A histidine on a loop of the target, a DUF7693 domain-containing protein from Halopseudomonas, stood at the center of the starting nanobody's footprint. Beside it lay strands carrying both hydrophobic and acidic side chains.

Target sequence: MASARDVYQRLKDASLGVVVAHLHDHQRWRDVHSGLVAVEIDGWIVTLNKEAGALDYCAGCLLPDGQQLDSRAWAGRGTDPLELLSVWERARLEQTLAQL

Starting nanobody: EVQLQASGGGLVQAGGSLRLSCAASRSISSFLLMGWYRQAPGKQRELVASIASSGYTDYPDSVKGRFAISRDNAENTVYLQMNSLKPEDTAVYYCNTRDRDFAAFWGQGTQVTVSS

Predicted structure:
């Protein structure tokens, strides 16, 4: 069963260039001030919230087999996938998202 | 709520082509994803094409190069062009949409039958 750690790993891999991320939304990350933006990483579609210009939280994901997770999957168990990223990994992720 | 109406199925000889249409009851530009799936008797439903609101498309290897998904936002319609059809493409084909919360809305299926 997919978990917050699985989402974190995809986000980390994208930030490090191990896998290519693709924009799945009509608006680019850098053009959104507040709201949800979807990106595809290694077959997973991940929806990330931006608030006041900054990466905020992971709203959910859709797996390649059609299963989905949303924030409720980690809210009751404690850890948003973005909180598993180090400060440096978050900064690299935001740079990666801005290039999409 | 969105209603999806799939059409265009039929009987075709191997090597032939069909074009499926999926008309939506509201603007398709608002959806994150639209997709075509198929299900053969006794098999699980499988994705055959998807198109994101960004325009990014994806296909499994089994149909890559033969199938093409496209959309016409003015007509609120998603198309699946199927070329070089094979008997193993025989299935009921379904279209769907998903919003950013990934809630899916499904159309009724259209039968595609490919004879040898």

Residues are numbered sequentially along each chain, not by an antibody scheme. All structures and outcomes here were computed, and none was measured in a lab.

That histidine, His24, was surrounded by the binder's CDR1 and CDR2, while CDR3 reached target Asp25 and the strand patch around Leu62. Each round mutated the template, the best design up to that point.

## Round 1

Binder Ser54 to Thr, in CDR2, ranked lower. The serine had hydrogen-bonded to the backbone of target Leu23 and nestled against His24 and Asp25. Threonine keeps the hydroxyl, but its extra methyl may have crowded this loop; the variant could not be placed reliably.

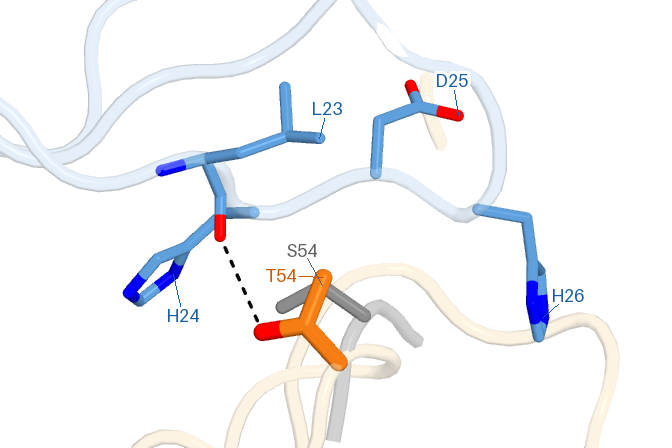
Ser54 to Thr beside target Leu23, His24 and Asp25, with the old side chain gray, the new one orange and target residues blue. Dashes in these pictures mark polar contacts in a single prediction; the description keeps to bonds found in a majority of the models.

## Round 2

With Arg100 to Met and Phe102 to Leu, both in CDR3, the modelled interaction got weaker, and the pose became uncertain. Arg100 had formed a salt bridge with target Asp25, and Phe102 had rested on target Ile45, Cys61, Leu62 and Gln68. Losing the charge, the ring or both could have been responsible.

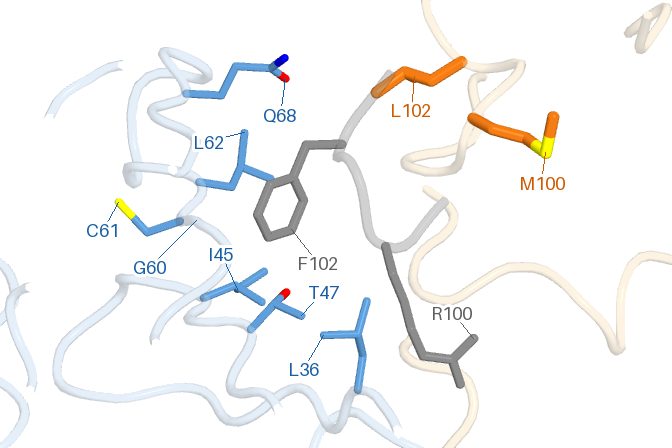
Arg100 to Met and Phe102 to Leu, laid onto the template's pose near target Ile45, Cys61 and Leu62.

## Round 3

Leu32 to Asn, in CDR1, ranked worse and gave no dependable pose. The leucine had leaned on target His24 and Ala38, where an amide may have been a poor fit.

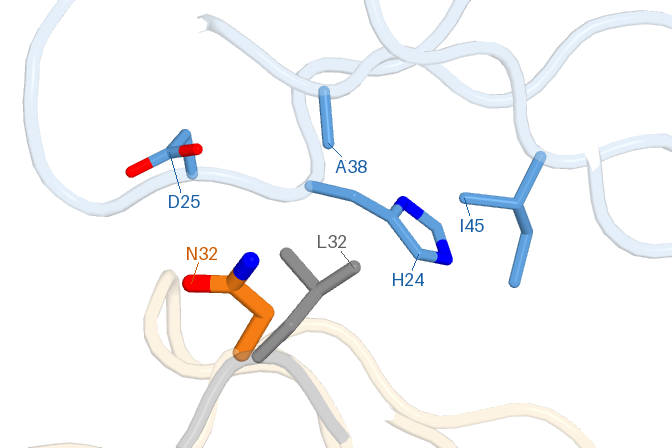
Leu32 to Asn, overlaid on the template's pose near target His24 and Ala38.

## Round 4

The Ser54 to Leu variant was predicted to bind more weakly, with its placement unresolved. Leucine cannot supply the hydroxyl bond to target Leu23 and, like threonine, needs more room than serine.

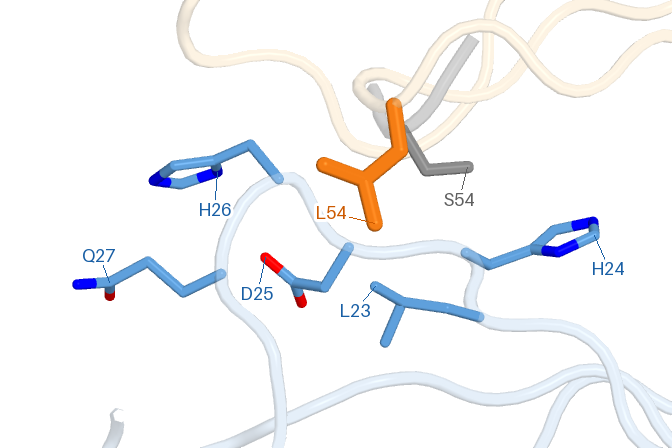
Ser54 to Leu, laid onto the template's pose beside target Leu23, His24 and Asp25.

## Round 5

Ser53 to Tyr and Tyr56 to Leu, both in CDR2, made the modelled interface deteriorate. Ser53 had bonded to the backbone of target His24 and His26, and Tyr56 had lain against target His22 and His24. Without a trustworthy pose or separate variants, neither mutation could be singled out.

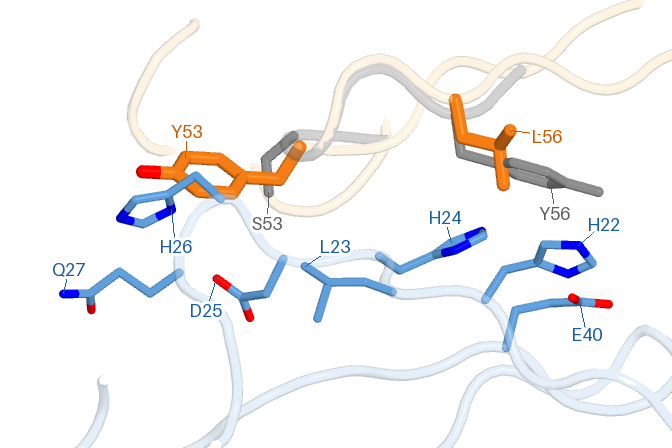
Ser53 to Tyr and Tyr56 to Leu, overlaid on the template's pose near target His22, His24 and His26.

## Round 6

Phe102 to Tyr ranked lower and left the pose in doubt. The added hydroxyl may have been hard to accommodate on the largely nonpolar patch of target Ile45, Cys61 and Leu62.

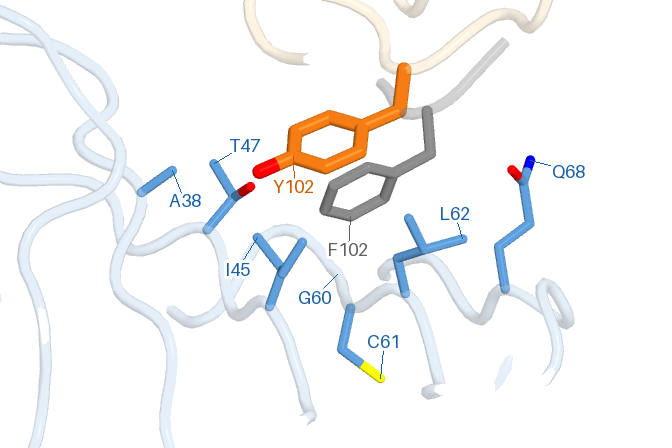
Phe102 to Tyr, laid onto the template's pose near target Ile45, Cys61 and Leu62.

## Round 7

Arg98 to Thr, in CDR3, left the ranking about level and was not kept. Both side chains touched target Leu62, suggesting that the charge mattered little here. The binder shifted, with its Leu32 and Leu33 trading some target contacts for others.

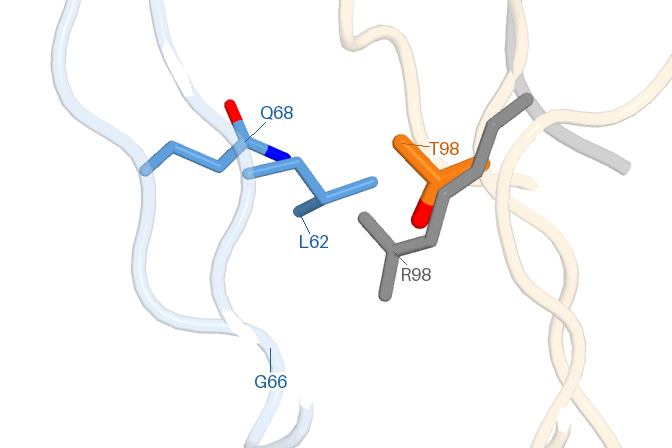
Arg98 to Thr near target Leu62, Gly66 and Gln68.

## Round 8

Ala52 to Thr, in CDR2, ranked far higher and became the template. The alanine had touched target His24; the threonine instead met target Glu40 and hydrogen-bonded to it, as a hydroxyl readily does with a carboxylate.

The binder also resettled. Its Ser53 and Ser54 lost their bonds to the backbone of target His24 and Leu23, and Ser54 now bonded to Glu40 too. Binder Leu32 reached target Ile45, framework Leu47 reached target Asp65, and the binder's Ser30 backbone bonded to His24. The gain probably reflected this whole rearrangement.

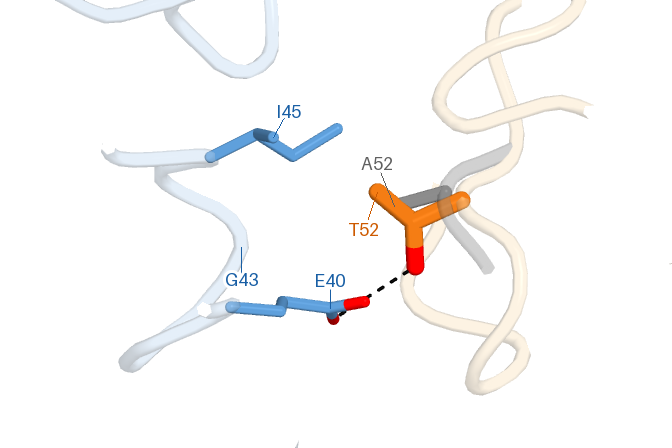
Ala52 to Thr near target Glu40, Gly43 and Ile45, with the old binder laid onto the new pose.

## Round 9

Asp58 to Tyr, in CDR2, made little difference to the ranking, so the template stood. The ring kept the contact with target Pro64 and added Asp65, but binder Ser30 lost its bond to target His24, perhaps offsetting any benefit.

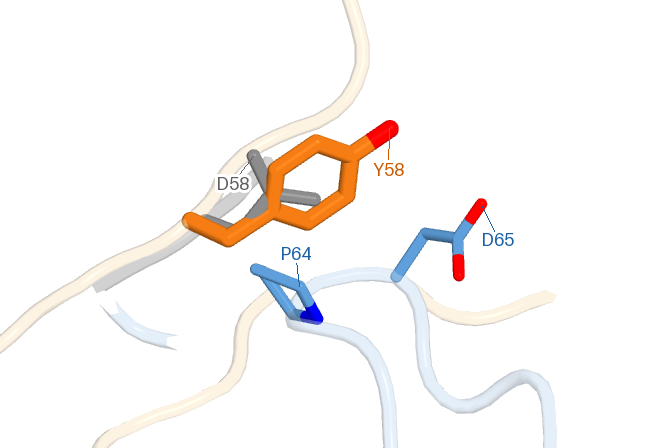
Asp58 to Tyr beside target Pro64 and Asp65.

## Round 10

Ser54 to Thr, now alongside Thr52, ranked far worse. The serine had touched target His22 and held Glu40 through both backbone and side chain; threonine lost the His22 contact and the backbone bond. Binder Arg100 also let go of target Leu36, and binder Ser30 of His24, so the disturbance seemed to spread.

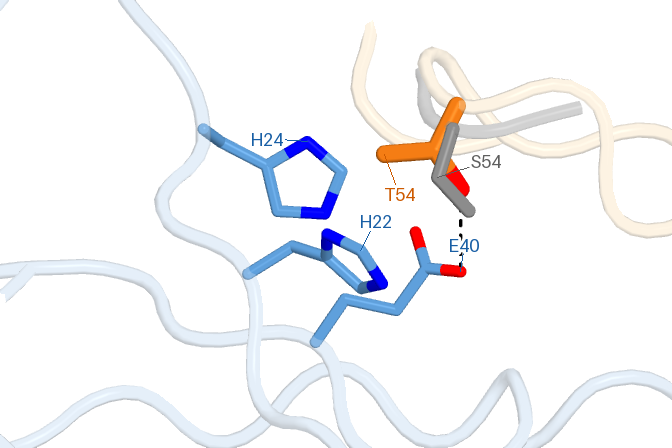
Ser54 to Thr among target His22, His24 and Glu40.

## Round 11

Ser53 to Arg made the modelled interaction stronger and was carried forward. A hydrogen bond to target His24 gave way to packing, plausibly because a long side chain can lie along the ring. Binder Arg100 gained a bond to the His24 backbone, although binder Ser30 lost His24 and Leu32 lost target Ala38.

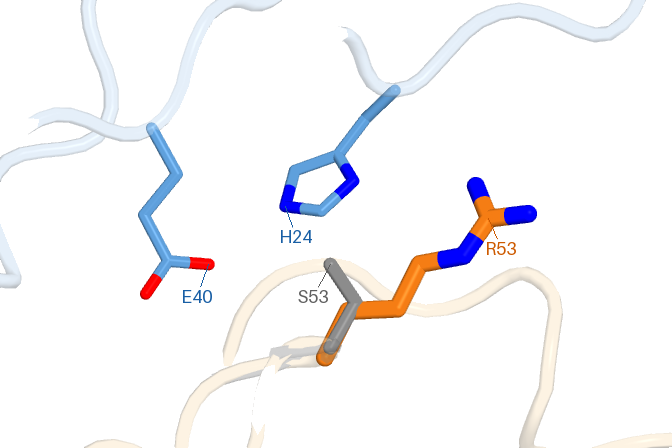
Ser53 to Arg near target His24 and Glu40.

## Round 12

Leu32 to Ser ranked about the same and was dropped. The serine still touched target Ile45 and hydrogen-bonded to His24, where leucine had packed. Binder Leu33 picked up target Ile45 and Leu62, possibly compensating for the smaller side chain.

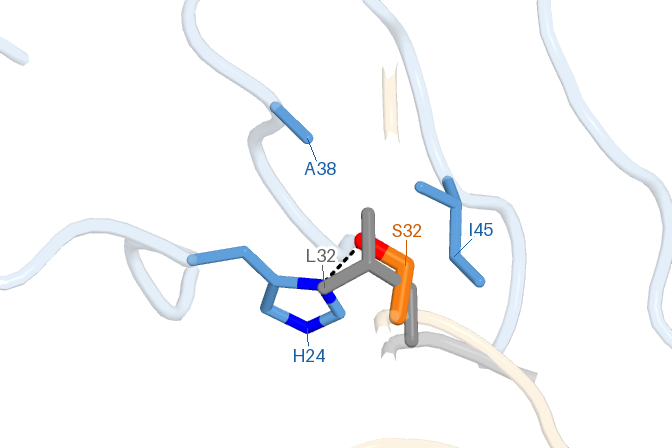
Leu32 to Ser near target His24, Ala38 and Ile45.

## Round 13

Ser54 to Thr, on the Arg53 template, brought no clear change and was not adopted. Threonine again lacked the backbone bond to target Glu40, but kept the side-chain bond and the His22 contact, with no losses elsewhere. Its cost apparently depended on its neighbors.

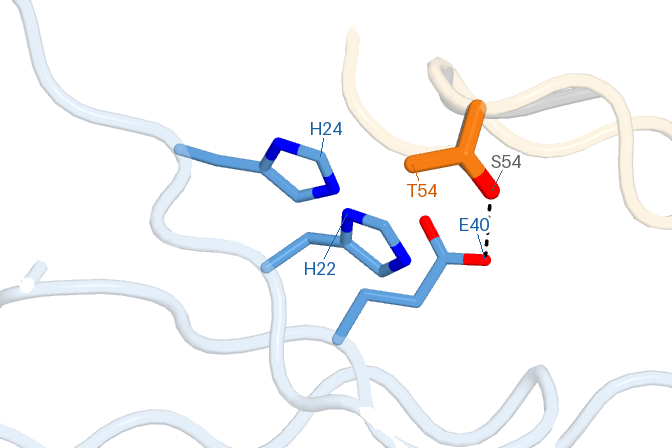
Ser54 to Thr beside target His22, His24 and Glu40.

## Round 14

With Ser54 to Leu, the modelled interface deteriorated. Leucine touched target His22, His24 and Glu40 but made neither hydrogen bond to Glu40, likely leaving that carboxylate short of partners. The bond to the His24 backbone passed from binder Arg100 to Arg53.

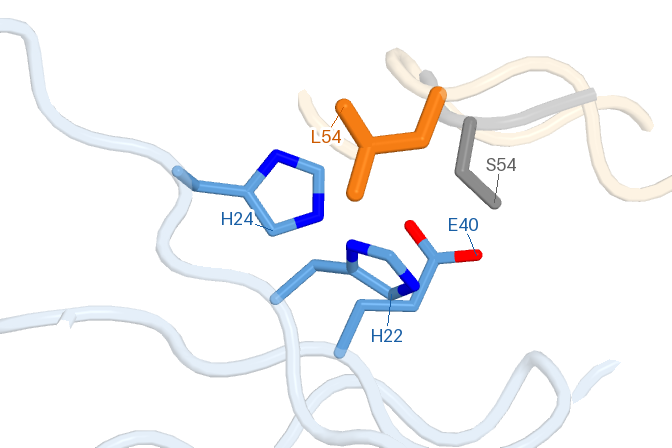
Ser54 to Leu among target His22, His24 and Glu40.

## Round 15

Arg53 to Pro together with Ser54 to Thr ranked far lower, with no credible pose. The original pair had contacted target His24, His22 and Glu40. Since threonine alone had been tolerated on this template, the cause was either proline or the combination, which may have stiffened the loop awkwardly.

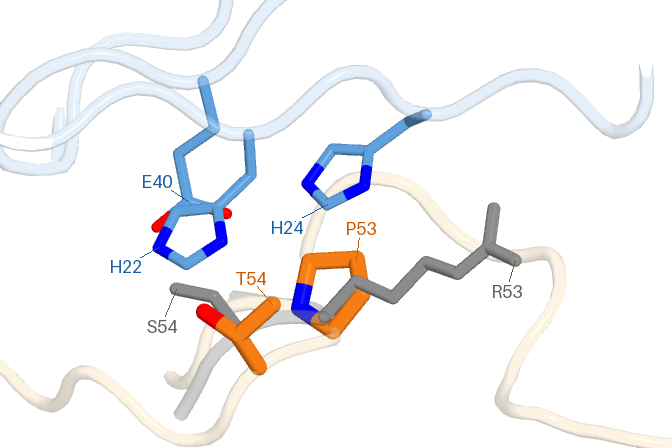
Arg53 to Pro and Ser54 to Thr, overlaid on the template's pose near target His22, His24 and Glu40.

## Round 16

Arg53 to Pro together with Asp58 to Tyr ranked higher and became the template. Proline packed against target His24 as arginine had, so that contact evidently needed no charge. Tyrosine spanned target Pro64 and Asp65, while binder Leu32 regained target Ala38 and Leu33 met Leu62. Neither mutation was tested alone on this template, so neither earned sole credit, but proline was acceptable beside Ser54.

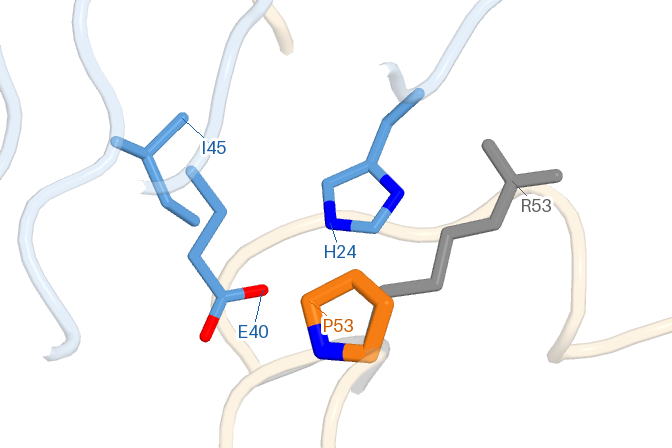
Arg53 to Pro near target His24, Glu40 and Ile45.

## What the target wants

The best design carried Thr52, Pro53 and Tyr58. It ranked far above the start, and its interface was confidently predicted.

Final nanobody: EVQLQASGGGLVQAGGSLRLSCAASRSISSFLLMGWYRQAPGKQRELVASITPSGYTYYPDSVKGRFAISRDNAENTVYLQMNSLKPEDTAVYYCNTRDRDFAAFWGQGTQVTVSS

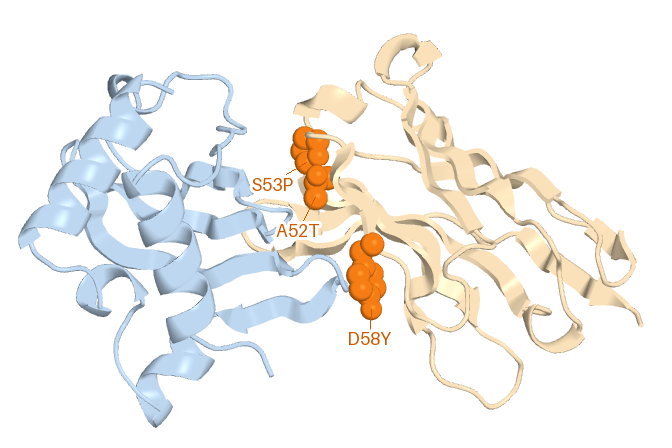
The final complex, with the target pale blue, the binder pale orange and side chains differing from the start as orange spheres.

The predictions favored small hydroxyl side chains facing target Glu40: threonine at binder position 52 and serine at 54. They also favored packing against target His24 from position 53, and accommodated tyrosines at 56 and 58 around target Pro64. In CDR3, Arg100 paired with target Asp25, and Phe102 covered the strands around target Thr47, Cys61 and Leu62. Position 32 tolerated serine in the later pose, and 98 tolerated threonine in the earlier design.

The predictions argued against leucine at 54, and against threonine there, which was neutral at best and fared very poorly beside Pro53. Asparagine at 32, tyrosine at 102, and the paired replacements at 100 and 102 or at 53 and 56 also ranked lower, though they were tried only on the starting design.